# Substitutions in a minibinder against an Alteromonas DUF1524 protein

The target was a DUF1524 domain-containing protein from Alteromonas, possibly a single domain of it, and the binder was a 65-residue minibinder. All structures and changes in binding described here were predicted, not measured.

Target sequence: MDGDGDCQNTRHELLISTSRTSVSFKTQKTCNVKEGEWLDPYSGEVFHDSIALDLDHIVPLKFAHGHGGDKWSREKRQAFANDRENLLLVKASLNRQKGAKGPDEWLPANHLFRCDYIAKFMYVMDKYDLKLVSSEKRQIDKMLSACNG

Starting design: MARPFPDRPLSPETEEEVRRYIRVLRRITGQPIPDPAEEEAFVRRHARRWQFYFPVPAAARRLRR

Predicted starting complex, target first:
């Protein structure tokens, strides 16, 4: 993510590309997306005002730091922070509730998304060679096995 | 919950992304590798749901590309 309060490329691009309708803008500069139609996977709700949505790291930065990311080079840390496979537009209040928790401590309120969320979380963990502690791994492996239907 | 896009064709980029995830998940959980036809059916089912939740990969975001 390129920062706050300016024409943000990643949030801006995702708001435009994931809106189910044409978007409107706050200003004529076309980088301040205002209205559209977005399905929030964490709640299952549809939102029409972009202010309700945050750009979330599915595997949070602080979680990664505590599970092996503290050893990364600056370049790898930046790659992780900007990886679109780890980014999702979600309901801001649920993102705040999630914080830096793993799937053993927090899951989306939208039960239909939980298995995809866990799968994506673990995919990103593997991609960046991040390691769960044993108790986390046991719980998450059980969740994934139950999702293999 | 808002109506999904049920008639949109599956993106090949999304199918390939899901296939990558499934291979990783099987490695992590130690599950057996299914035959190719069964794997592709599984990929298509998950990719259909995936398209409603996750951003399309950067290369596919351009509508006419």
């Amino acid at each position: 993510m390129d920062g706050d309060g300016d024409c943000q490329n990643t949030r801006h691009e995702l708001l435009i590309s994931t809106s189910r309708t044409s978007v409107s803008f706050k200003t004529q500069k076309t980088c301040n997306v205002k209205e559209g139609e977005w399905l929030d996977p964490y709640s299952g709700e549809v939102f029409h005002d972009s202010i309700a949505l945050d750009l979330d790291h599915i595997v949070p930065l602080k979680f990664a730091h505590g599970h092996g990311g503290d050893k990364w080079s600056r370049e790898k840390r930046q790659a992780f922070a900007n990886d679109r496979e780890n980014l999702l537009l979600v309901k801001a209040s649920l993102n705040r509730q999630k914080g830096a928790k793993g799937p053993d401590e927090w899951l989306p309120a939208n039960h239909l998304f939980r298995c995809d969320y866990i799968a994506k979380f673990m995919y990103v963990m593997d991609k960046y060679d991040l390691k769960l502690v044993s108790s986390e791994k046991r719980q998450i492996d059980k969740m994934l096995s139950a999702c293999n239907g | 919950m808002a109506r999904p896009f049920p008639d949109r064709p599956l993106s090949p980029e999304t199918e390939e992304e899901v296939r990558r995830y499934i291979r990783v998940l099987r490695r992590i959980t130690g599950q057996p590798i299914p035959d190719p036809a069964e794997e592709e059916a599984f990929v298509r089912r998950h990719a259909r749901r995936w398209q409603f939740y996750f951003p399309v990969p950067a290369a596919a975001r351009r509508l006419r590309r």

In the starting model, the binder's first helix lay along a helical face of the target. Binder Tyr21, Val24, Leu25 and Thr29 covered target Ala119, Lys120, Tyr123, Asp126 and Leu144. Binder Glu17, Arg20 and Arg27 formed salt bridges with target Lys120, Glu85 and Asp126, respectively.

From the second helix, binder Arg49 paired with target Asp116 and binder Trp50 leaned on target Lys120. Binder Tyr53 and the neighboring loop residue Phe54 covered a hydrophobic patch made of target Leu39, Pro41, Leu88 and Phe113.

Every substitution was in the binder, and each variant was compared with the parent sequence, meaning the best design up to that point.

## 1. p.Met1Val

With p.Met1Val, the variant ranked level with the parent sequence. Neither side chain at this N-terminal loop position kept a lasting contact with the target. The binder settled differently and its Glu17 came against target Tyr123, but the substitution was not retained.

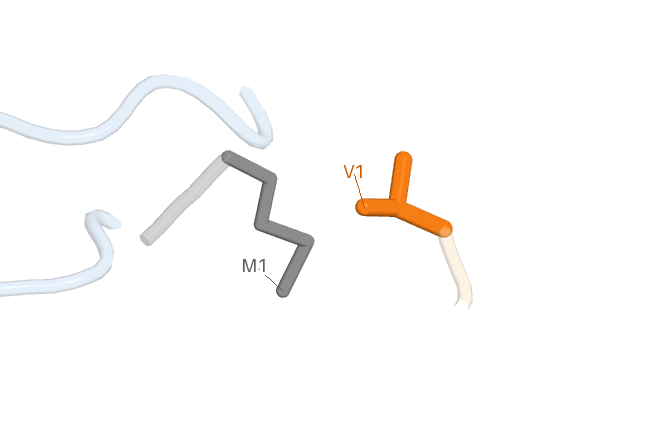
Close-up of p.Met1Val, the old binder overlaid on the new pose, with the old side chain gray and the new one orange; target residues, blue in the close-ups, are too distant to appear. Dashes in these pictures mark polar contacts in a single prediction; the text counts only contacts that most of the models share.

## 2. p.Ala2Ile and p.Phe54Glu

The combination of p.Ala2Ile and p.Phe54Glu ranked lower, and the binder could not be placed reliably. In their loops, Ala2 had touched target Val46, while Phe54 had rested against target Leu88, Phe113 and Lys120. A carboxylate on that largely hydrophobic surface was a plausible cause, though the substitutions were not separated.

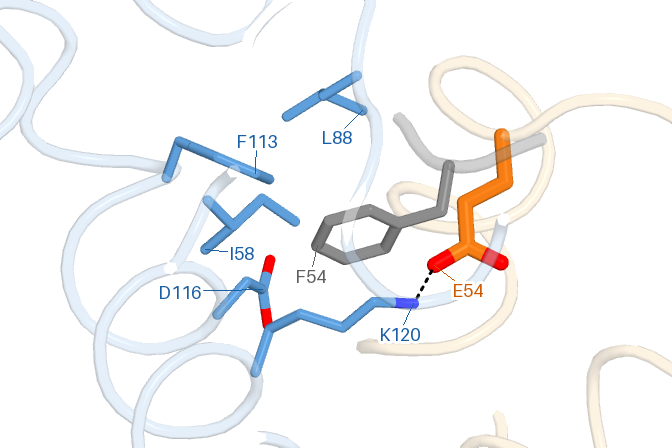
The p.Phe54Glu site with target Ile58, Leu88, Phe113, Asp116 and Lys120.

## 3. p.Trp50Gln

The calculation was indifferent to p.Trp50Gln. In the second helix, tryptophan had lain against target Lys120, which glutamine only grazed, and binder Leu25 lost touch with target Leu144. The large ring apparently contributed little in this setting, but the parent sequence stayed as it was.

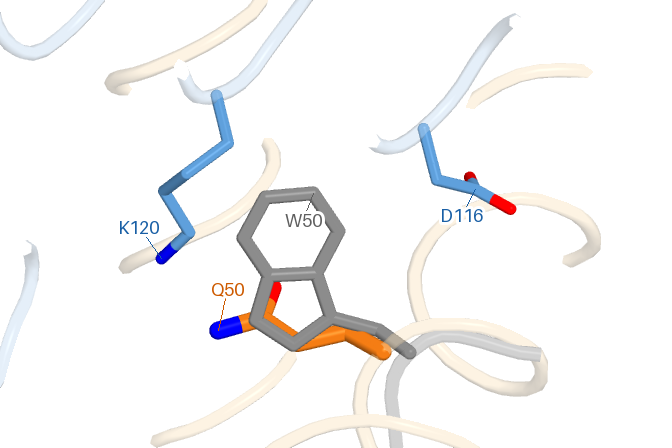
The p.Trp50Gln site with target Asp116 and Lys120.

## 4. p.Ala2Thr

Introducing p.Ala2Thr left the ranking essentially unchanged. Threonine met target Val46 as alanine had, so this loop position seemed to tolerate a small polar side chain. Alanine was kept.

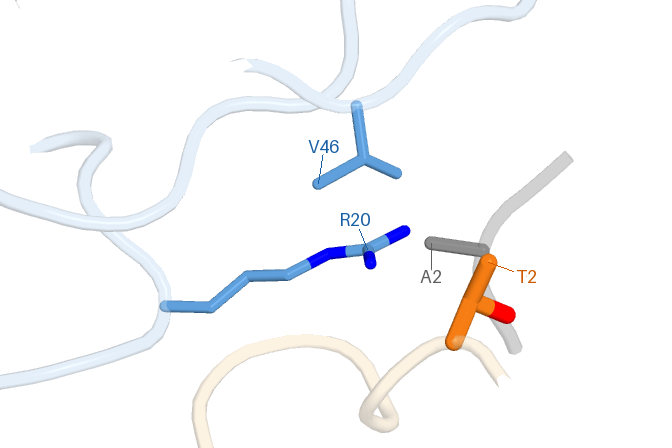
The p.Ala2Thr site with target Arg20 and Val46.

## 5. p.Tyr21Phe

The p.Tyr21Phe variant ranked alongside the parent sequence. In the first helix, tyrosine had hydrogen-bonded to target Lys120 and leaned on Lys120 and Tyr123. Phenylalanine gave up that bond and sat against target Ala119 and Tyr123, suggesting that the ring could serve without its hydroxyl. Tyrosine remained in place.

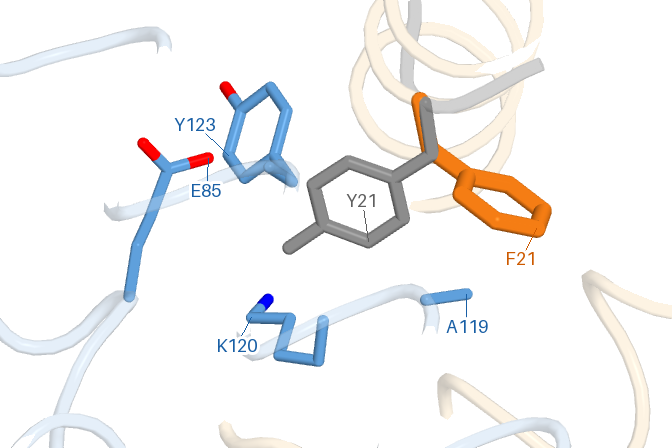
The p.Tyr21Phe site with target Glu85, Ala119, Lys120 and Tyr123.

## 6. p.Val24Ile

The calculation favored p.Val24Ile, and this variant became the parent sequence. Isoleucine met the same target residues from the first helix, Tyr123 and Asp126, and its extra carbon may have filled the space more snugly. Elsewhere, binder Glu17, Arg49 and Trp50 gained packing against target Tyr123, Asp116 and Ala119, respectively.

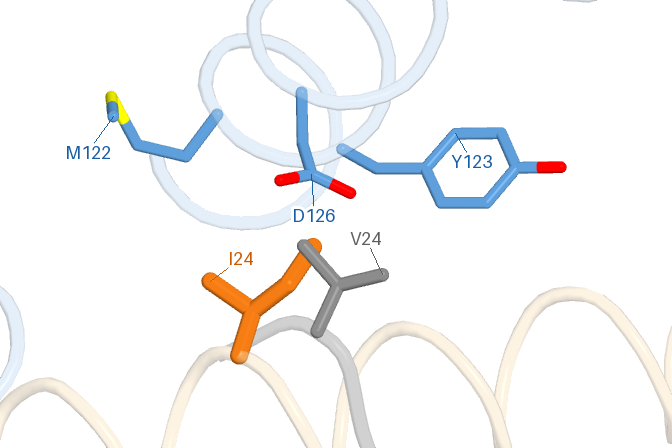
The p.Val24Ile site with target Met122, Tyr123 and Asp126.

## 7. p.Pro55Met

With p.Pro55Met, the design ranked lower. Proline, in the loop after the second helix, had nestled against target Leu14 and Thr18, whereas methionine only brushed target Ser17 and Thr18. The binder moved, and its Trp50 left target Ala119. A flexible side chain probably could not reproduce proline's compact fit or its restraint on the backbone.

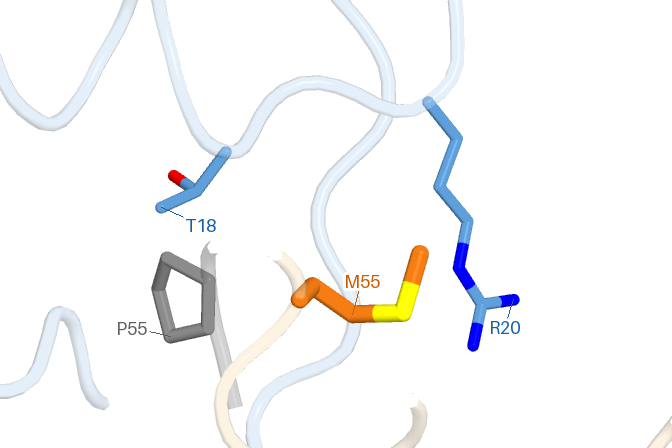
The p.Pro55Met site with target Thr18 and Arg20, the old binder overlaid on the new pose.

## 8. p.Phe52Arg

The p.Phe52Arg variant ranked far lower and yielded no dependable binding geometry. Phenylalanine in the second helix had covered target Leu39. A positive charge was probably a poor partner for that leucine, particularly with target Arg20 nearby.

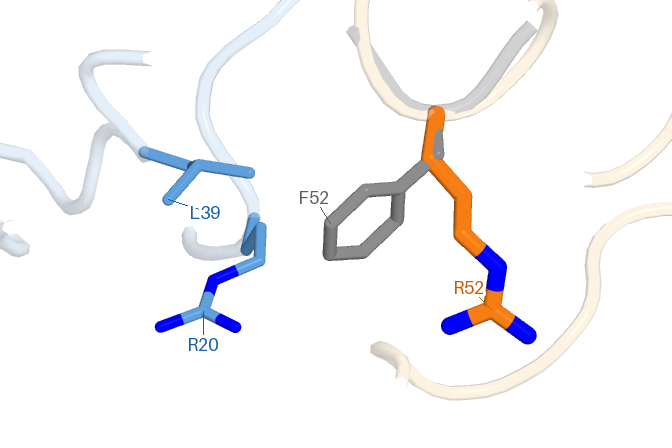
The p.Phe52Arg site with target Arg20 and Leu39.

## 9. p.Arg49Leu and p.Tyr53Thr

Together, p.Arg49Leu and p.Tyr53Thr were strongly disfavored, leaving the binder's position uncertain. Leucine could not supply Arg49's salt bridge to target Asp116, and threonine was presumably too short to span target Leu39, Pro41 and Phe113 as Tyr53 had. Either loss from the second helix, or both, could have been responsible.

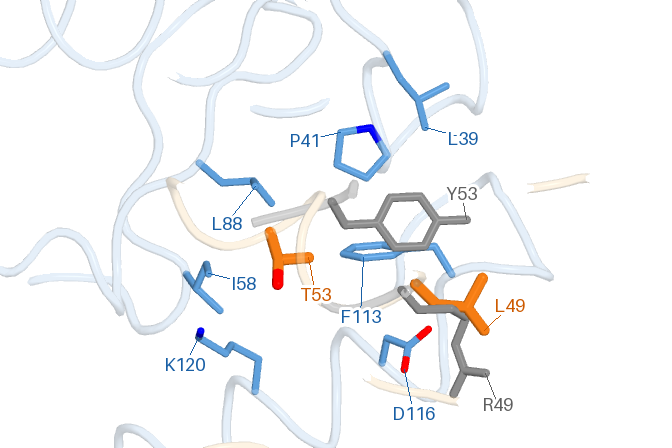
The p.Arg49Leu and p.Tyr53Thr sites with target Leu39, Pro41, Phe113 and Asp116 among others, the variant overlaid on the earlier pose.

## 10. p.Glu17Ile

The calculation disfavored p.Glu17Ile. From the first helix, glutamate had bridged to target Lys120 and touched Tyr123, while lying close to the like-charged target Glu85. Isoleucine kept only the Tyr123 contact. Binder Thr29 gained target Leu144, but binder Arg20 lost its hydrogen bond to target Tyr123 and binder Phe54 left target Asp116. Removing the repulsion apparently did not repay the lost polar interactions.

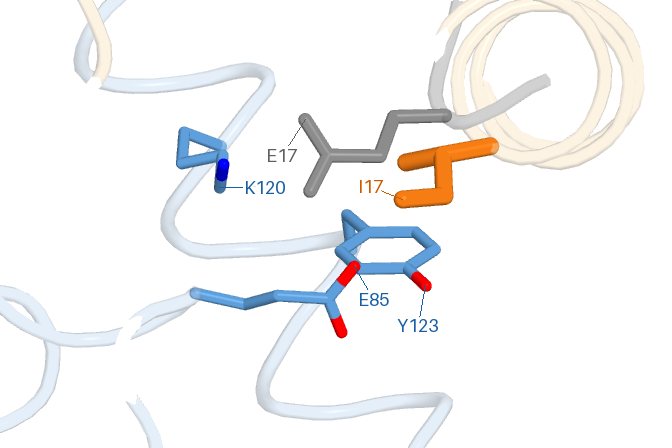
The p.Glu17Ile site with target Glu85, Lys120 and Tyr123.

## 11. p.Phe52Trp

The variant carrying p.Phe52Trp ranked lower, and its placement on the target was unreliable. Although tryptophan is also aromatic, its larger ring may not have fitted where phenylalanine met target Leu39.

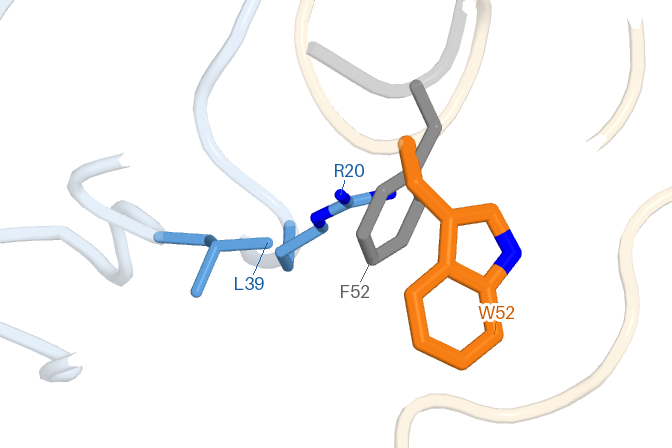
The p.Phe52Trp site with target Arg20 and Leu39.

## 12. p.Arg3Phe and p.Phe52Ala

Pairing p.Arg3Phe with p.Phe52Ala lowered the ranking. Loop position 3 had no persistent target contact in either the parent sequence or the variant. Alanine at 52 no longer reached target Leu39, although binder Ile28 picked up target Met122. The uncovered leucine seemed the likelier explanation, but neither substitution was tested alone.

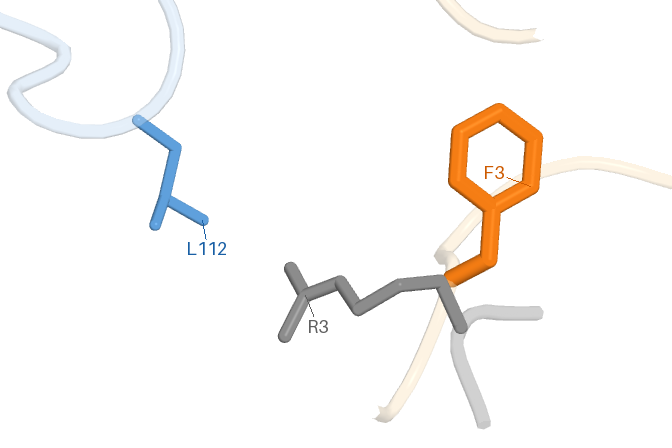
The p.Arg3Phe site with target Leu112.

## 13. p.Tyr21Glu

The calculation strongly disfavored p.Tyr21Glu and found no convincing placement for the binder. In the parent sequence, the tyrosine lay against target Ala119. Since phenylalanine had been tolerated earlier, the likely problem was trading a ring for a charge that would be costly to bury.

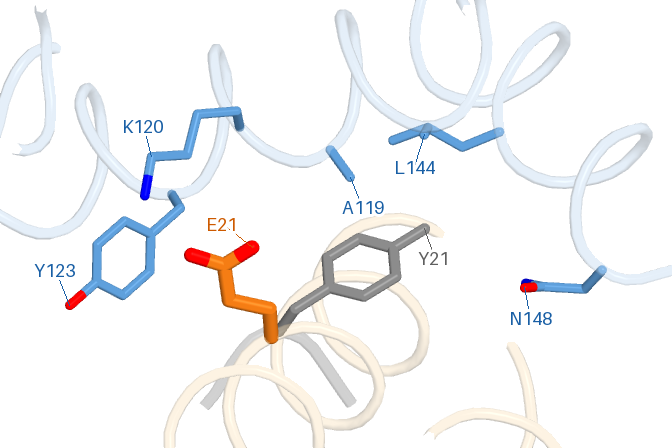
The p.Tyr21Glu site with target Ala119, Lys120, Tyr123, Leu144 and Asn148.

## 14. p.Pro55Val

The p.Pro55Val variant ranked below the parent sequence. Valine preserved the contact with target Leu14 but lost target Thr18. As with methionine, hydrophobicity alone fell short, which suggested that proline's ring shape or rigidity suited this loop.

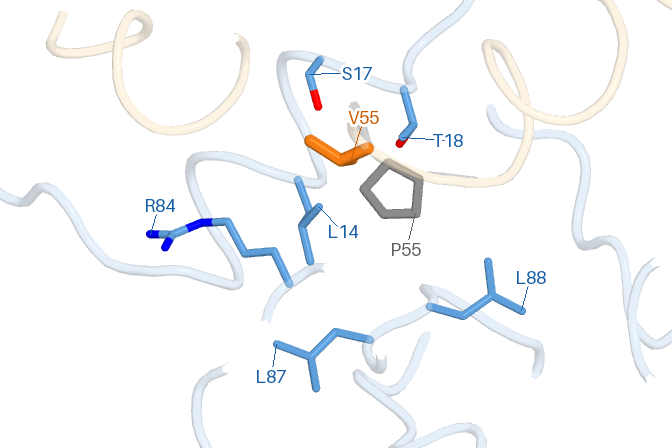
The p.Pro55Val site with target Leu14, Ser17, Thr18, Arg84, Leu87 and Leu88.

## 15. p.Tyr53Phe

With p.Tyr53Phe, the design ranked lower and could not be docked with confidence. Tyrosine had rested on target Leu39, Pro41 and Phe113. Only its hydroxyl was removed, and no hydrogen bond had been identified for that group, so the contacts did not explain the result.

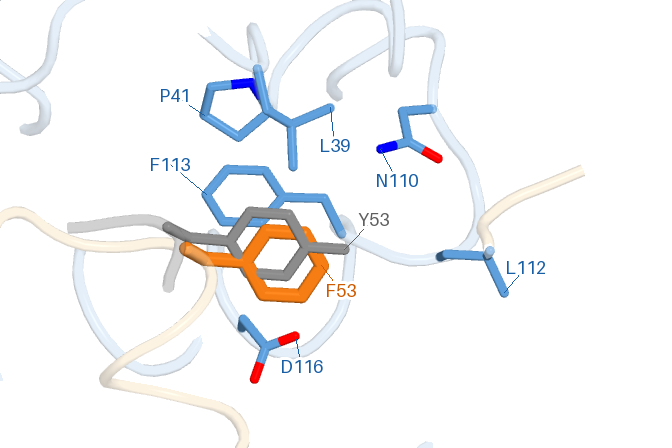
The p.Tyr53Phe site with target Leu39, Pro41, Asn110, Leu112, Phe113 and Asp116.

## 16. p.Ile28Phe

The p.Ile28Phe variant ranked higher and became the parent sequence. Near the end of the first helix, isoleucine had touched only target Asp141. Phenylalanine also reached target Met122, Leu132, Lys137, Ile140 and Leu144, while binder Pro57 gained target Glu85. Covering this mostly hydrophobic pocket plausibly accounted for the improvement.

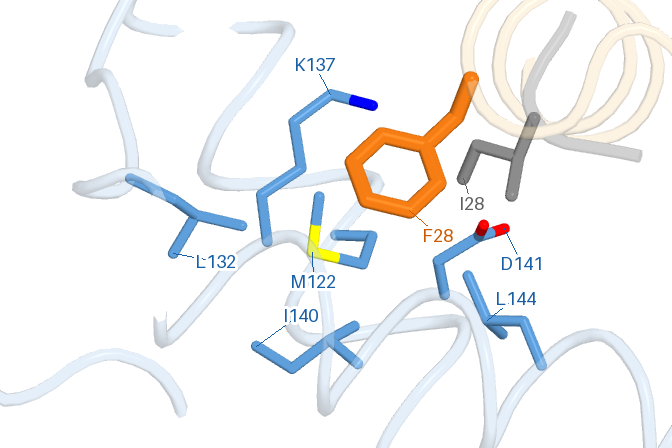
The p.Ile28Phe site with target Met122, Leu132, Lys137, Ile140, Asp141 and Leu144.

## 17. p.Glu17Arg and p.Arg49Lys

Combining p.Glu17Arg with p.Arg49Lys sent the ranking far lower. Lys49 maintained the packing and salt bridge with target Asp116. Arg17, however, lost target Lys120 and Tyr123 and scarcely reached Glu85. Binder Trp50, Phe54 and Pro57 also lost contacts with target Ala119, Asp116 and Glu85, respectively. A positive charge beside target Lys120 was the more obvious suspect, though the pairing left this unproven.

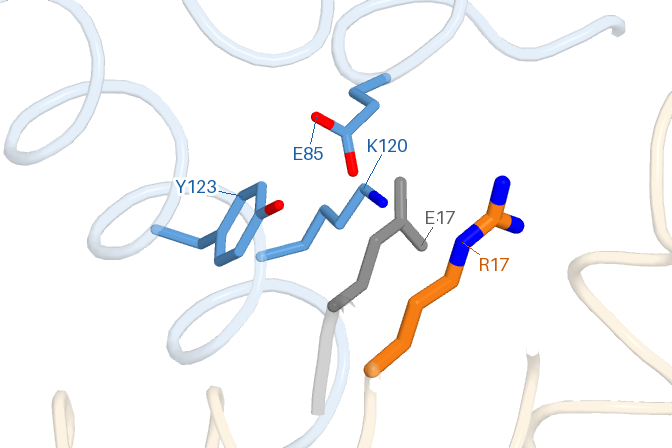
The p.Glu17Arg site with target Glu85, Lys120 and Tyr123.

## 18. p.Pro4Glu and p.Glu17Gln

The calculation favored p.Pro4Glu with p.Glu17Gln, and both entered the parent sequence. Loop position 4 made no regular target contact before or after. Gln17 kept its packing against target Glu85 and Tyr123, and replaced the salt bridge and like-charge pairing with hydrogen bonds to target Lys120 and Glu85. An amide can both donate and accept hydrogen bonds, which probably suited these oppositely charged neighbors, but a contribution from Glu4 could not be excluded.

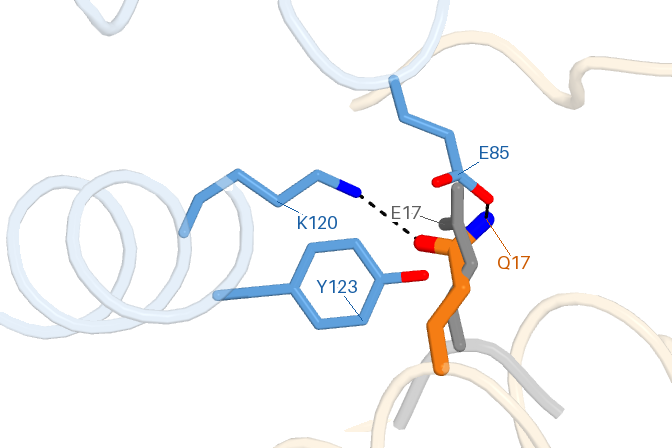
The p.Glu17Gln site with target Glu85, Lys120 and Tyr123.

## 19. p.Phe28Ala

With p.Phe28Ala, the design ranked higher, and the substitution was carried forward. Alanine retained only target Asp141 and Leu144 from the pocket phenylalanine had occupied. The binder repositioned, with its Tyr21 gaining a hydrogen bond to target Asp116 and its Thr29 meeting target Ser145. Binder Gln17 and Ile24 lost packing against target Glu85 and Asp126, respectively, and binder Trp50 lost a hydrogen bond to target Asp116.

Local contacts alone did not explain the gain. Phenylalanine may have improved on isoleucine by filling the pocket, whereas alanine may have let the whole helix settle differently.

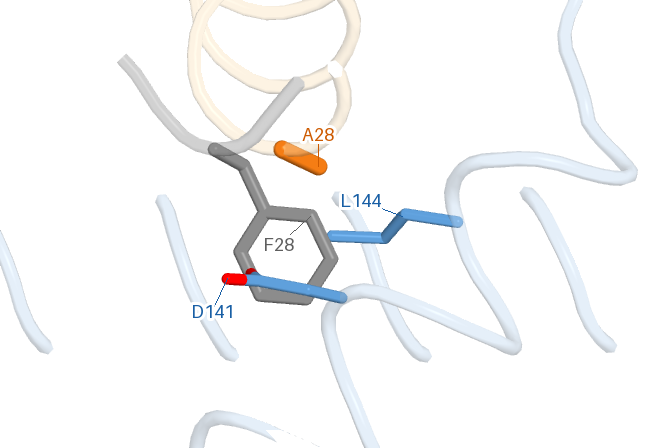
The p.Phe28Ala site with target Asp141 and Leu144, the old binder overlaid on the new pose.

## The resulting design

Variant 19 was the best design overall. It ranked far above the start, with a confidently predicted interface, and carried p.Pro4Glu, p.Glu17Gln, p.Val24Ile and p.Ile28Ala relative to the starting sequence.

Final design: MAREFPDRPLSPETEEQVRRYIRILRRATGQPIPDPAEEEAFVRRHARRWQFYFPVPAAARRLRR

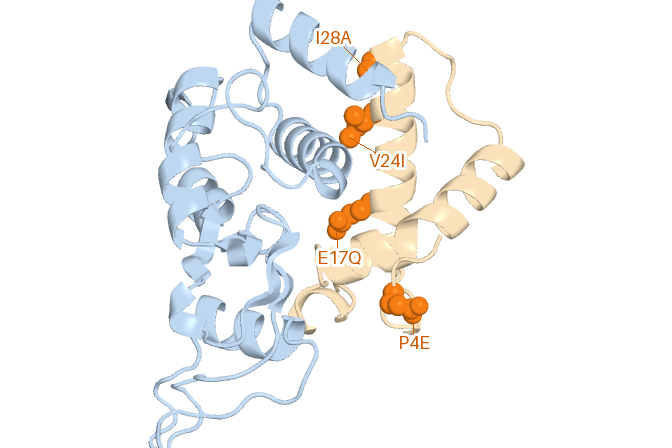
The whole final complex, with the target pale blue, the binder pale orange and side chains that differ from the start as orange spheres.

## What the predictions favor against this target

Along the binder's first helix, the predictions favored an aromatic ring at 21 against target Ala119, and isoleucine at 24 against target Met122 and Tyr123. Position 17 appeared best served by a neutral amide linking target Glu85 and Lys120. At 28, alanine ranked above phenylalanine and phenylalanine above isoleucine, so side-chain size alone was no guide.

In the second helix and the following loop, the preferred residues were Phe52 on target Leu39, Tyr53 on target Pro41 and Phe113, Phe54 on target Leu88 and Phe113, and Pro55 beside target Thr18. Binder Arg27 and Arg49 supplied salt bridges to target Asp126 and Asp116, although neither was tested alone. Binder positions 1, 2 and 50 tolerated the single substitutions tried.

The predictions argued against glutamate at 21, arginine or tryptophan at 52, isoleucine at 17, and methionine or valine at 55, as well as removing the Tyr53 hydroxyl. On the weaker evidence of paired substitutions, they also discouraged an acid at 54 and arginine at 17.